Replacements in a nanobody designed against a DUF3224 domain-containing protein

Target, a DUF3224 domain-containing protein: MSHQASGTFTVSITPVPPAEGAAADLHGRMTLSKTFHGGLTGTGEGEMLGSMGPNQSGAYVAMERVRGALDGHEGTFLLVHRGIMDRGAQDLSITVVPGSGTGALEGLVGVFHLTIADGEHRYVLDYTLPAE

Starting nanobody, numbered sequentially along the chain: QVQLVETGGGLVQAGGSLRLSCAASGNEFNNYDTGWFRQAPGKQRELVAAINIFGYPEYADSVKGRFTISRDNTKGSVYLQMNSLKPEDTAVYYCAAIHFQSNFDDYDYWGRGTQVTVSS

Structure prediction before any mutation:
């Protein structure tokens, strides 16, 4: 049975120096830190790689670990982000990494939907758990 | 929330240089792609230069090679170095910001603008 959890989060993003020997012109690096409110509570910590090409086009990827509770189910899970920008239009995909759930979140599968308006980050996580 | 304040505008002779600064107040400046726009009397506002959260710049064709955008995430500031200025660069220059996960079709935050006047 599928479920939805919704709420808001805050996020802080910090630049990271390139790794030793890395090609500095390939991508930039950032860390991210989130606090979730609503159906999902807890924190997220992760890293981002990104670039931009000409004509307002580019991409970023991120890996993020969430620690907390999803509708009262305590545990951790990973989110994988893929954002593609094509001439100013963003196509963003954020999904639960299969097999990443721990504790009461073991077997979690889901898709994380983000809406940004007036600087507010709103989410809806569509998910399933095995015992449901 | 971000507030943006531009400084560094003024009067300069053709061939001269100016450096515009945009100070962001509030927090989480690192979440925002930023850019400079300009609007001359009787013309539509146009993008001059943009720089994303990773530091990659993009320029309008009319300013490539003459203008340089940069950002300082520690100070929360965006800069536009304008060299080899021409009378057609005369405009009000606006600093603008948009969350990096938003579409680029409408920047969310705008400064009040600073006048740049290039005399022949």
């Amino acid at each position: 049975m599928s479920h939805q959890a919704s709420g808001t989060f805050t996020v802080s993003i910090t630049p990271v120096p390139p790794a030793e020997g890395a090609a500095a012109d390939l991508h930039g690096r950032m860390t991210l830190s989130k606090t979730f409110h609503g159906g999902l509570t807890g924190t997220g910590e992760g890293e981002m790689l990104g670039s931009m090409g000409p004509n307002q086009s580019g991409a970023y990827v991120a890996m993020e670990r969430v620690r907390g509770a999803l509708d009262g189910h305590e545990g951790t899970f990973l989110l994988v982000h893929r954002g593609i920008m094509d001439r100013g239009a963003q196509d963003l995909s954020i999904t639960v990494v299969p097999g990443s759930g721990t504790g009461a979140l073991e077997g979690l599968v889901g898709v994380f939907h983000l809406t940004i308006a007036d600087g507010e980050h709103r989410y809806v996580l569509d998910y399933t758990l095995p015992a449901e | 929330q971000v507030q943006l304040v531009e400084t560094g505008g003024g009067l300069v002779q053709a061939g001269g240089s100016l450096r515009l600064s945009c100070a962001a107040s509030g927090n989480e400046f690192n979440n925002y792609d930023t850019g400079w726009f300009r609007q001359a009397p009787g013309k539509q506002r146009e993008l001059v230069a943009a720089i994303n959260i990773f530091g990659y710049p993009e320029y309008a064709d009319s300013v490539k090679g003459r203008f340089t955008i940069s950002r300082d995430n520690t100070k929360g500031s965006v800069y536009l170095q304008m060299n080899s200025l021409k009378p057609e660069d005369t405009a009000v220059y606006y600093c603008a910001a948009i969350h990096f996960q938003s579409n680029f079709d409408d920047y969310d935050y705008w400064g009040r603008g600073t006048q740049v006047t290039v005399s022949s």

All structures and binding changes described here were predicted by computation, not measured.

Trial 1. Q101->R replaced a CDR3 glutamine that hydrogen-bonded to target Y60 and lay against Y60, L114 and I116. Predicted binding was far weaker, and the starting design remained the incumbent. The variant could not be placed reliably, perhaps because a long, charged side chain suited this largely hydrophobic patch poorly.

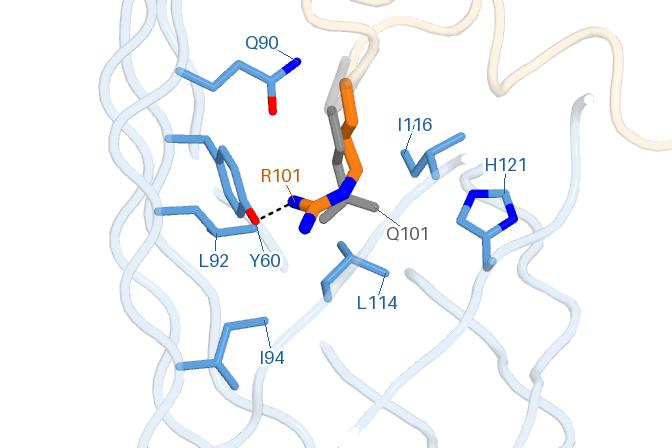
Q101->R near target Y60, L114 and I116, with the old side chain gray, the new one orange and target residues blue. Here and below, any dashes link polar atoms that lie close in one sampled model; the description keeps to bonds found in a majority of the models.

Trial 2. F54->I removed a CDR2 ring that rested on target G28, M30, L49, G50 and Y60. The variant came out far behind in the prediction and was dropped. No dependable binding mode emerged. Glycines leave a strand's backbone exposed, and a flat ring probably covered that surface better than a branched side chain could.

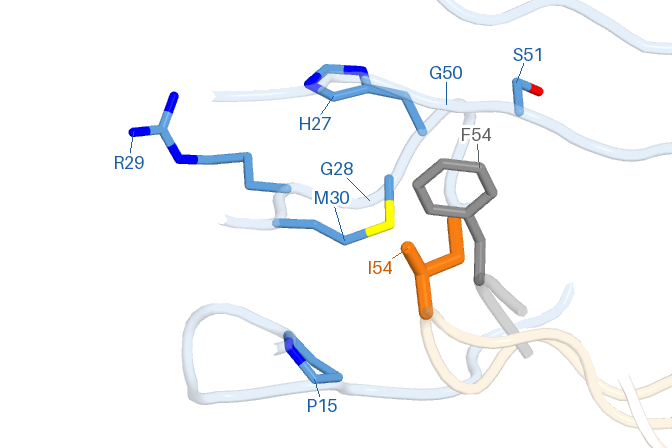
F54->I beside target G28, M30 and G50.

Trial 3. E28->V and S102->W altered two peripheral residues: E28 in CDR1 grazed target T10 and V11, and S102 in CDR3 grazed target M85, Q90 and I116. Predicted binding was much weaker, so neither was kept. The complex was too uncertain to assign contacts. Tryptophan may have been too bulky, although its effect was not separated from the valine's.

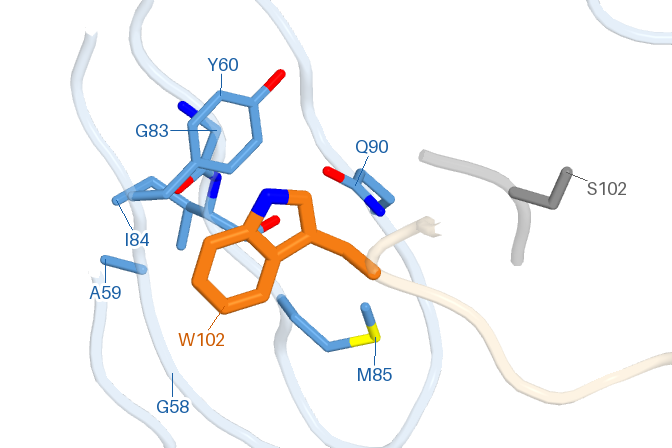
S102->W laid onto the incumbent's pose, near target Y60, M85 and Q90.

Trial 4. N52->S and F54->W were combined in CDR2, where N52 touched target M52 and F54 covered the patch around target G28 and G50. The pair came out ahead in the prediction and became the incumbent. S52 still touched target M52, while W54 added target R29, M48 and S51 and gave up Y60. Binder E58 lost some contact with target N55 and Q56. The broader ring plausibly covered the strands more fully, but the serine may have contributed.

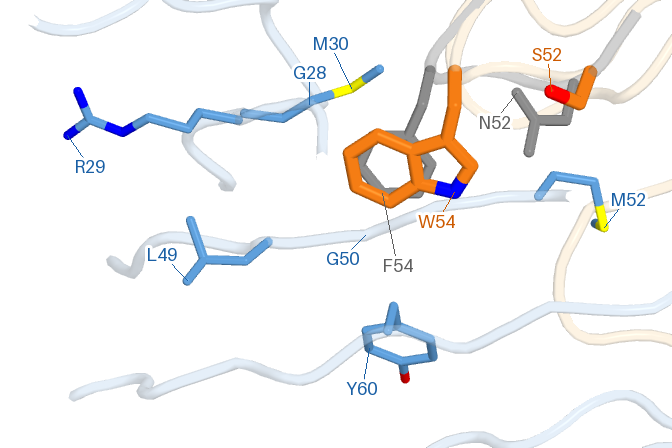
F54->W and N52->S with target G28, R29, M30, G50 and M52.

Trial 5. N30->R replaced a CDR1 residue that touched target I13 and hydrogen-bonded to its backbone, and Y56->V a CDR2 ring lying on target M52, G53 and P54. Predicted binding was weaker, and the incumbent stood. R30 touched I13 without the bond, and V56 reached only M52. Binder N31 gained a bond to the I13 backbone, while framework N73 left target P15. Either residue's reduced contact could have accounted for the decline.

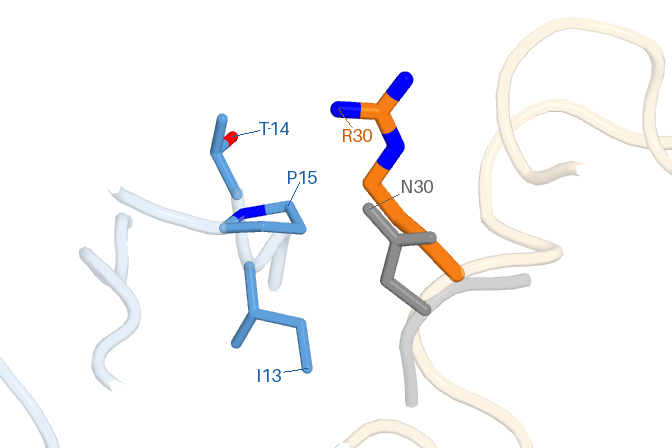
N30->R beside target I13, T14 and P15.

Trial 6. E28->S and Y56->S replaced a glutamate with no consistent target contact and the tyrosine on target M52, G53 and P54. The variant came out about level in the prediction and was not adopted. S28 remained free, while S56 touched target M52 and hydrogen-bonded to its backbone, which may have compensated for the missing ring.

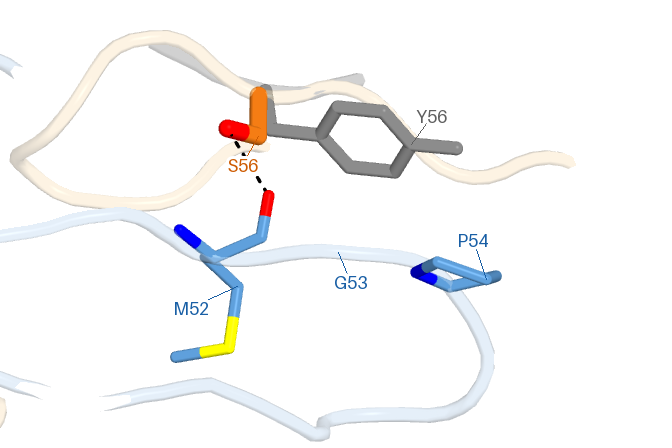
Y56->S beside target M52, G53 and P54.

Trial 7. W54->F, on the patch around target G28 and G50, was paired with F104->L in CDR3, where F104 touched target Q56 and G88 and shared a backbone hydrogen bond with G88. The pair fell behind in the prediction and was discarded. F54 lost target R29, M48 and S51 but regained Y60; L104 kept the bond and exchanged target Q56 for M85. The smaller ring at binder position 54 seemed the likelier cause, though it was not tested alone.

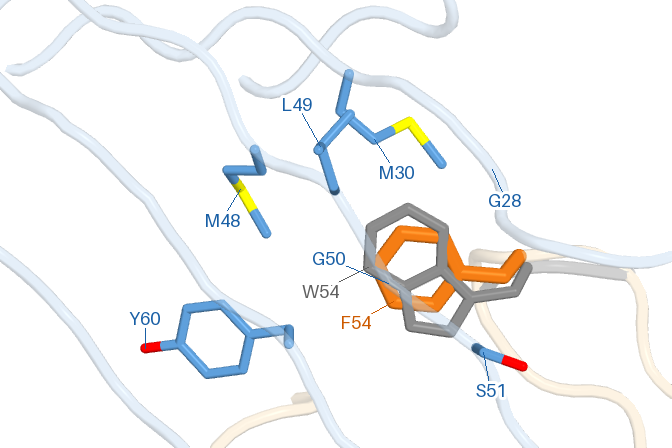
W54->F among target G28, M30, M48, G50 and Y60.

Trial 8. D33->Y changed a CDR1 residue that only brushed target M52, and H99->D a CDR3 residue that touched target I116 and H121 and hydrogen-bonded to the latter. Predicted binding was stronger, and both were carried forward. Y33 lay against target M52 and M85, while D99 kept the I116 contact and H121 bond. Binder N31, E58 and S102 gained hydrogen bonds to target I13, Q56 and Q90, respectively. Aromatic rings pack well against methionine, and carboxylates accept hydrogen bonds from histidine, so either replacement could have helped.

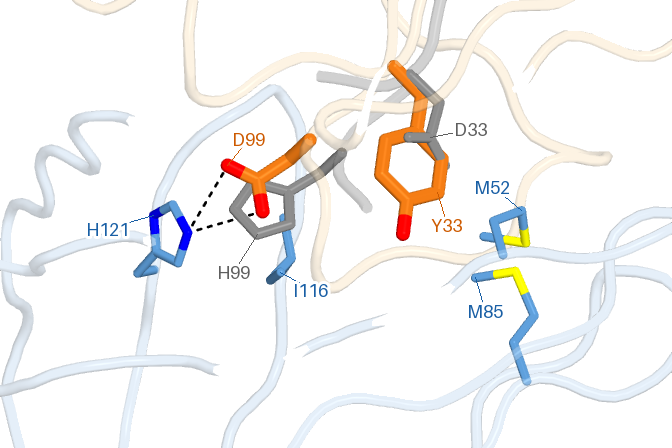
H99->D and D33->Y with target M52, M85, I116 and H121.

Trial 9. D108->R reversed the charge of a CDR3 residue with no lasting target contact. Predicted binding was essentially unchanged, and the incumbent was retained. R108 skimmed target D118 and G119, and the backbones of binder Q101 and S102 lost their bonds to target Q90. The arginine was probably too peripheral to profit from the nearby aspartate.

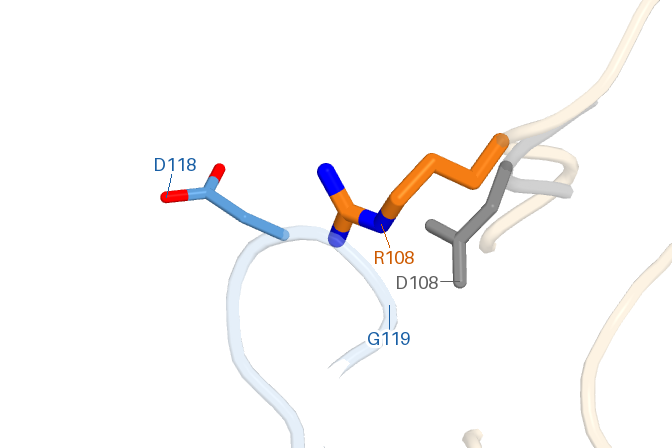
D108->R near target D118 and G119.

Trial 10. N31->L, Y33->M and I53->K were made together. N31 had hydrogen-bonded to the backbone of target V11 and I13, Y33 had touched target M52 and M85, and I53 in CDR2 had touched target I13 and M30. The variant came out far behind in the prediction and was set aside. It had no reliable placement. Leucine's inability to form side-chain hydrogen bonds and lysine's charge between hydrophobic residues were both plausible causes.

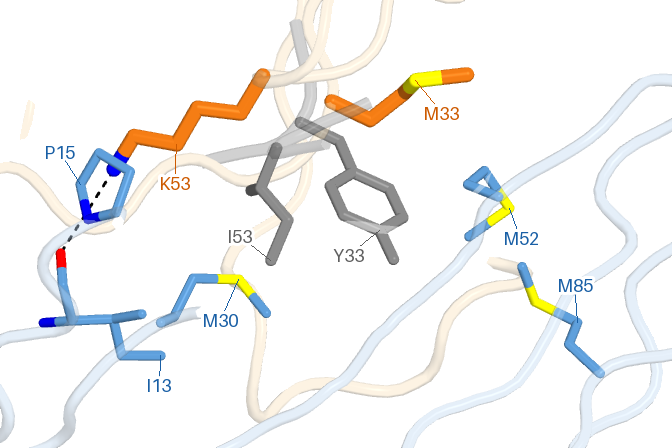
I53->K and Y33->M near target I13, M30, M52 and M85.

Trial 11. N31->T, S52->V and Y109->F replaced the asparagine bonded to target V11 and I13, the serine on target M52, and a CDR3 tyrosine grazing target D118 and G119. Predicted binding was far weaker, and none was kept. T31 touched I13 but made neither bond, V52 stayed on M52, and F109 had no persistent partner. Binder I53 shifted from target M30 to P15, Y33 lost target M85, and W54 lost target R29. Losing the asparagine's bonds may have loosened the neighbouring contacts, although the valine could also have disturbed them.

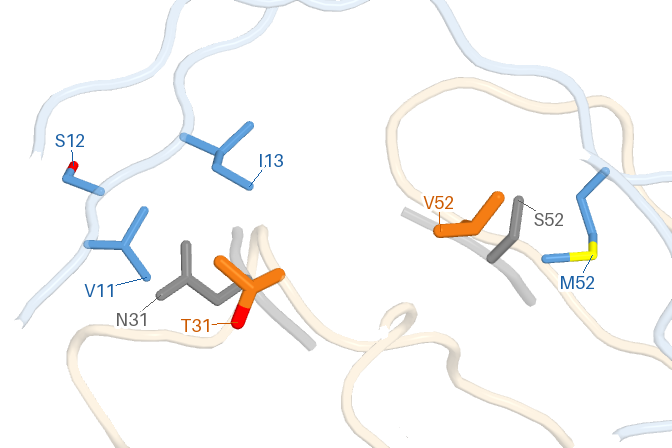
N31->T and S52->V with target V11, I13 and M52.

Trial 12. Y33->I, D99->Y and D108->N replaced the ring on target M52 and M85, the aspartate contacting target I116 and H121, and an aspartate with no regular partner. The incumbent stayed, as the variant came out behind in the prediction. I33 scarcely reached M52, Y99 touched target V11, I116 and H121 without the H121 hydrogen bond, and N108 remained free. The added contacts apparently did not offset the lost bond and methionine packing.

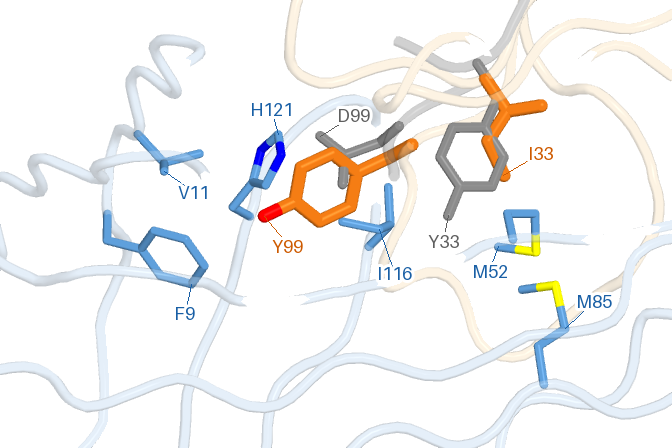
D99->Y and Y33->I with target V11, M52, M85, I116 and H121.

Trial 13. N30->I, D99->K and Y109->V altered residues that, respectively, bonded to the backbone of target I13, bonded to target H121, and brushed target D118 and G119. Much weaker binding was predicted, and all were dropped. No trustworthy complex was obtained. Isoleucine could not supply the asparagine's hydrogen bond, and lysine reversed the charge beside H121; either might have been responsible.

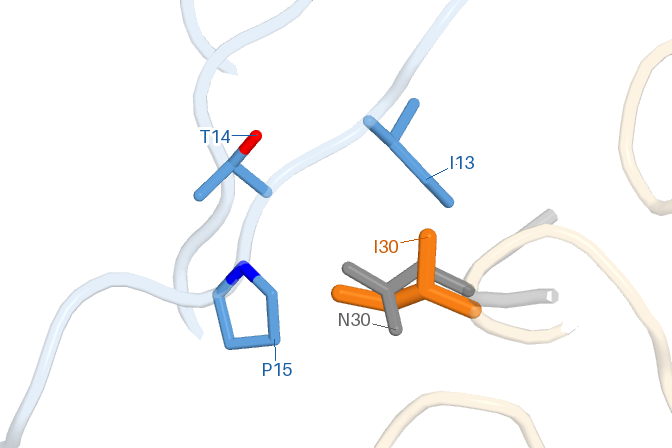
N30->I laid onto the incumbent's pose, beside target I13, T14 and P15.

Trial 14. Q101->L replaced the glutamine that touched target L114 and hydrogen-bonded to target Y60 and, through its own backbone, Q90. This variant came out ahead in the prediction and became the incumbent. L101 kept the L114 contact and Q90 bond and reached target F9. The Y60 bond disappeared, as did binder F100's contact with Y60. The site appeared to reward hydrophobic packing over a polar bond, consistent with the result for arginine in trial 1.

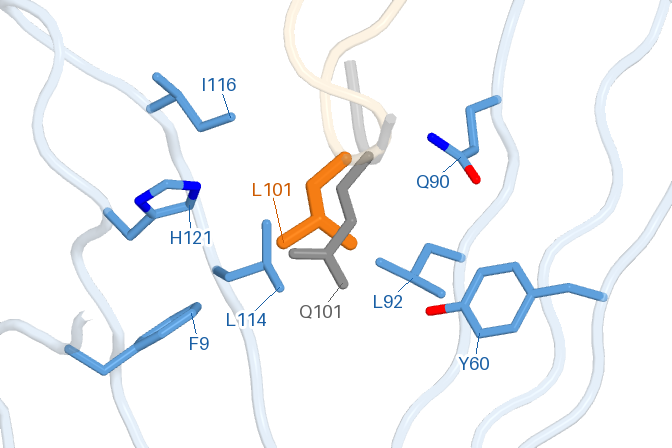
Q101->L among target F9, Y60, Q90 and L114.

Trial 15. W54->F and L101->P changed the ring spanning target G28 to M30, M48 to S51 and Y60, and the leucine contacting target F9, L114 and Q90. Predicted binding was far weaker, leaving the incumbent in place. F54 lost R29 and S51, and P101 retained only L114. Binder E28 and N30 also lost contacts, while F100 and F104 gained some. Proline has no backbone NH to donate, which probably cost the Q90 bond and may have compounded the effect of the smaller ring.

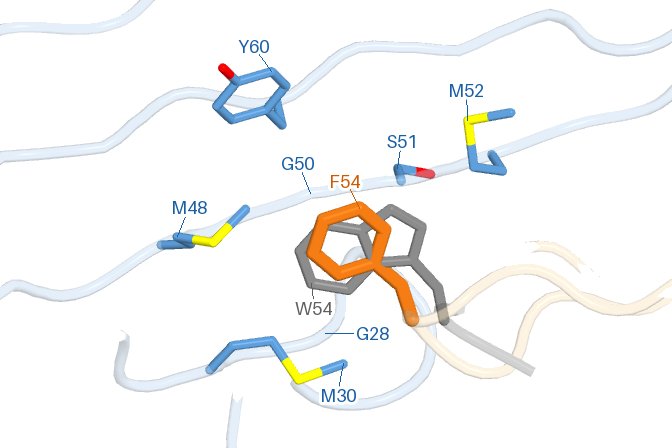
W54->F beside target G28, M30, G50, S51 and Y60.

Trial 16. E28->S, Y56->S and F104->L were combined. By then E28 touched and hydrogen-bonded to target S12, Y56 touched target M52, and F104 lay against target Q56, M85 and G88. Predicted binding was stronger, and the variant became the incumbent. S28 kept the S12 bond, S56 added a bond to the M52 backbone, and L104 preserved the phenylalanine's contacts, including its backbone bond with G88. Binder F100 gained target V11, and S102 lost its bond to target Q90. These replacements had brought no gain in other combinations (trials 6 and 7), and the contacts did not clearly explain the difference.

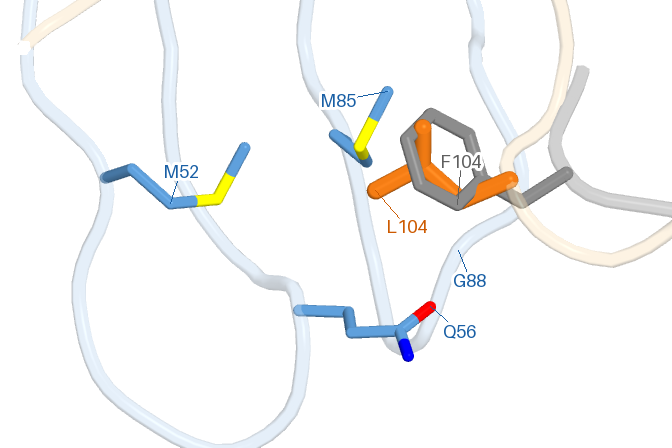
F104->L near target M52, Q56, M85 and G88.

Trial 17. N31->V, W54->I and L104->Y replaced the asparagine bonded to target V11 and I13, the ring over target G28 and G50, and the leucine on target Q56, M85 and G88. The variant came out far behind in the prediction and was not kept. Its position on the target was unresolved. Isoleucine at binder position 54 had been damaging alone in trial 2, and losing the asparagine's bonds may have added to the effect.

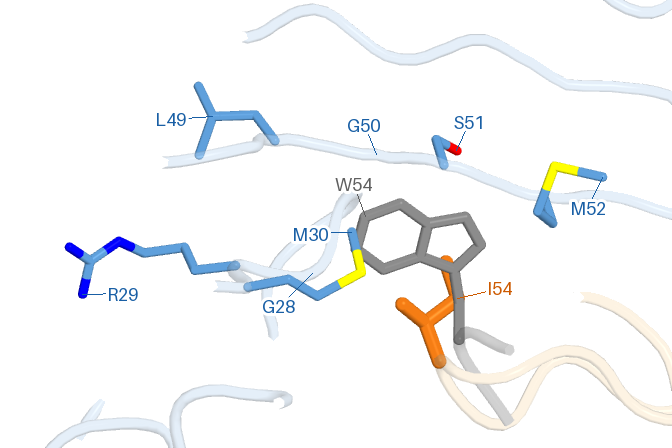
W54->I beside target G28, R29, M30, G50 and S51.

The best design was that of trial 16, which came out far ahead of the start in the prediction and had a confidently modelled interface. It carried E28->S, D33->Y, N52->S, F54->W, Y56->S, H99->D, Q101->L and F104->L.

Final nanobody: QVQLVETGGGLVQAGGSLRLSCAASGNSFNNYYTGWFRQAPGKQRELVAAISIWGSPEYADSVKGRFTISRDNTKGSVYLQMNSLKPEDTAVYYCAAIDFLSNLDDYDYWGRGTQVTVSS

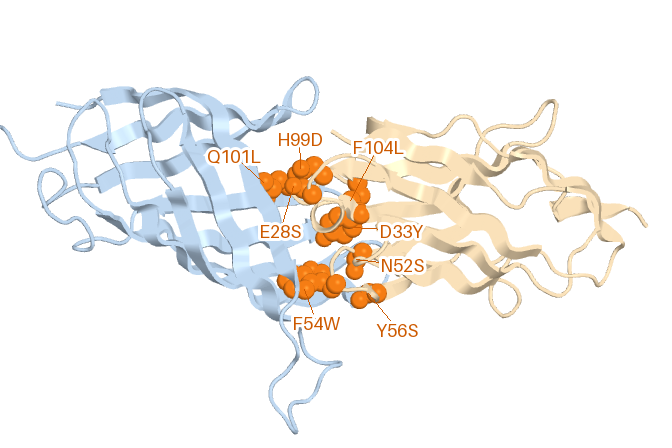
The final complex, with the target pale blue, the binder pale orange and side chains that differ from the start as orange spheres.

Against this target, the predictions most clearly favored a broad aromatic ring at binder position 54, over target G28, M30 and G50, and leucine at 101, against target F9 and L114. On the less direct evidence of combined replacements, they favored asparagines at 30 and 31 to bond with the backbone of target V11 and I13, tyrosine at 33 against target M52, and aspartate at 99 to bond with target H121. Serines at 28, 52 and 56 and leucine at 104 suited the final combination. Hydrophobic binder residues I53 and F100 and the hydrogen-bonding E58 and N103 completed the interface, though none was varied alone. The predictions disfavored isoleucine at 54 and arginine at 101. They also went against combinations that removed either CDR1 asparagine or introduced lysine at 53 or 99, proline at 101 or tryptophan at 102.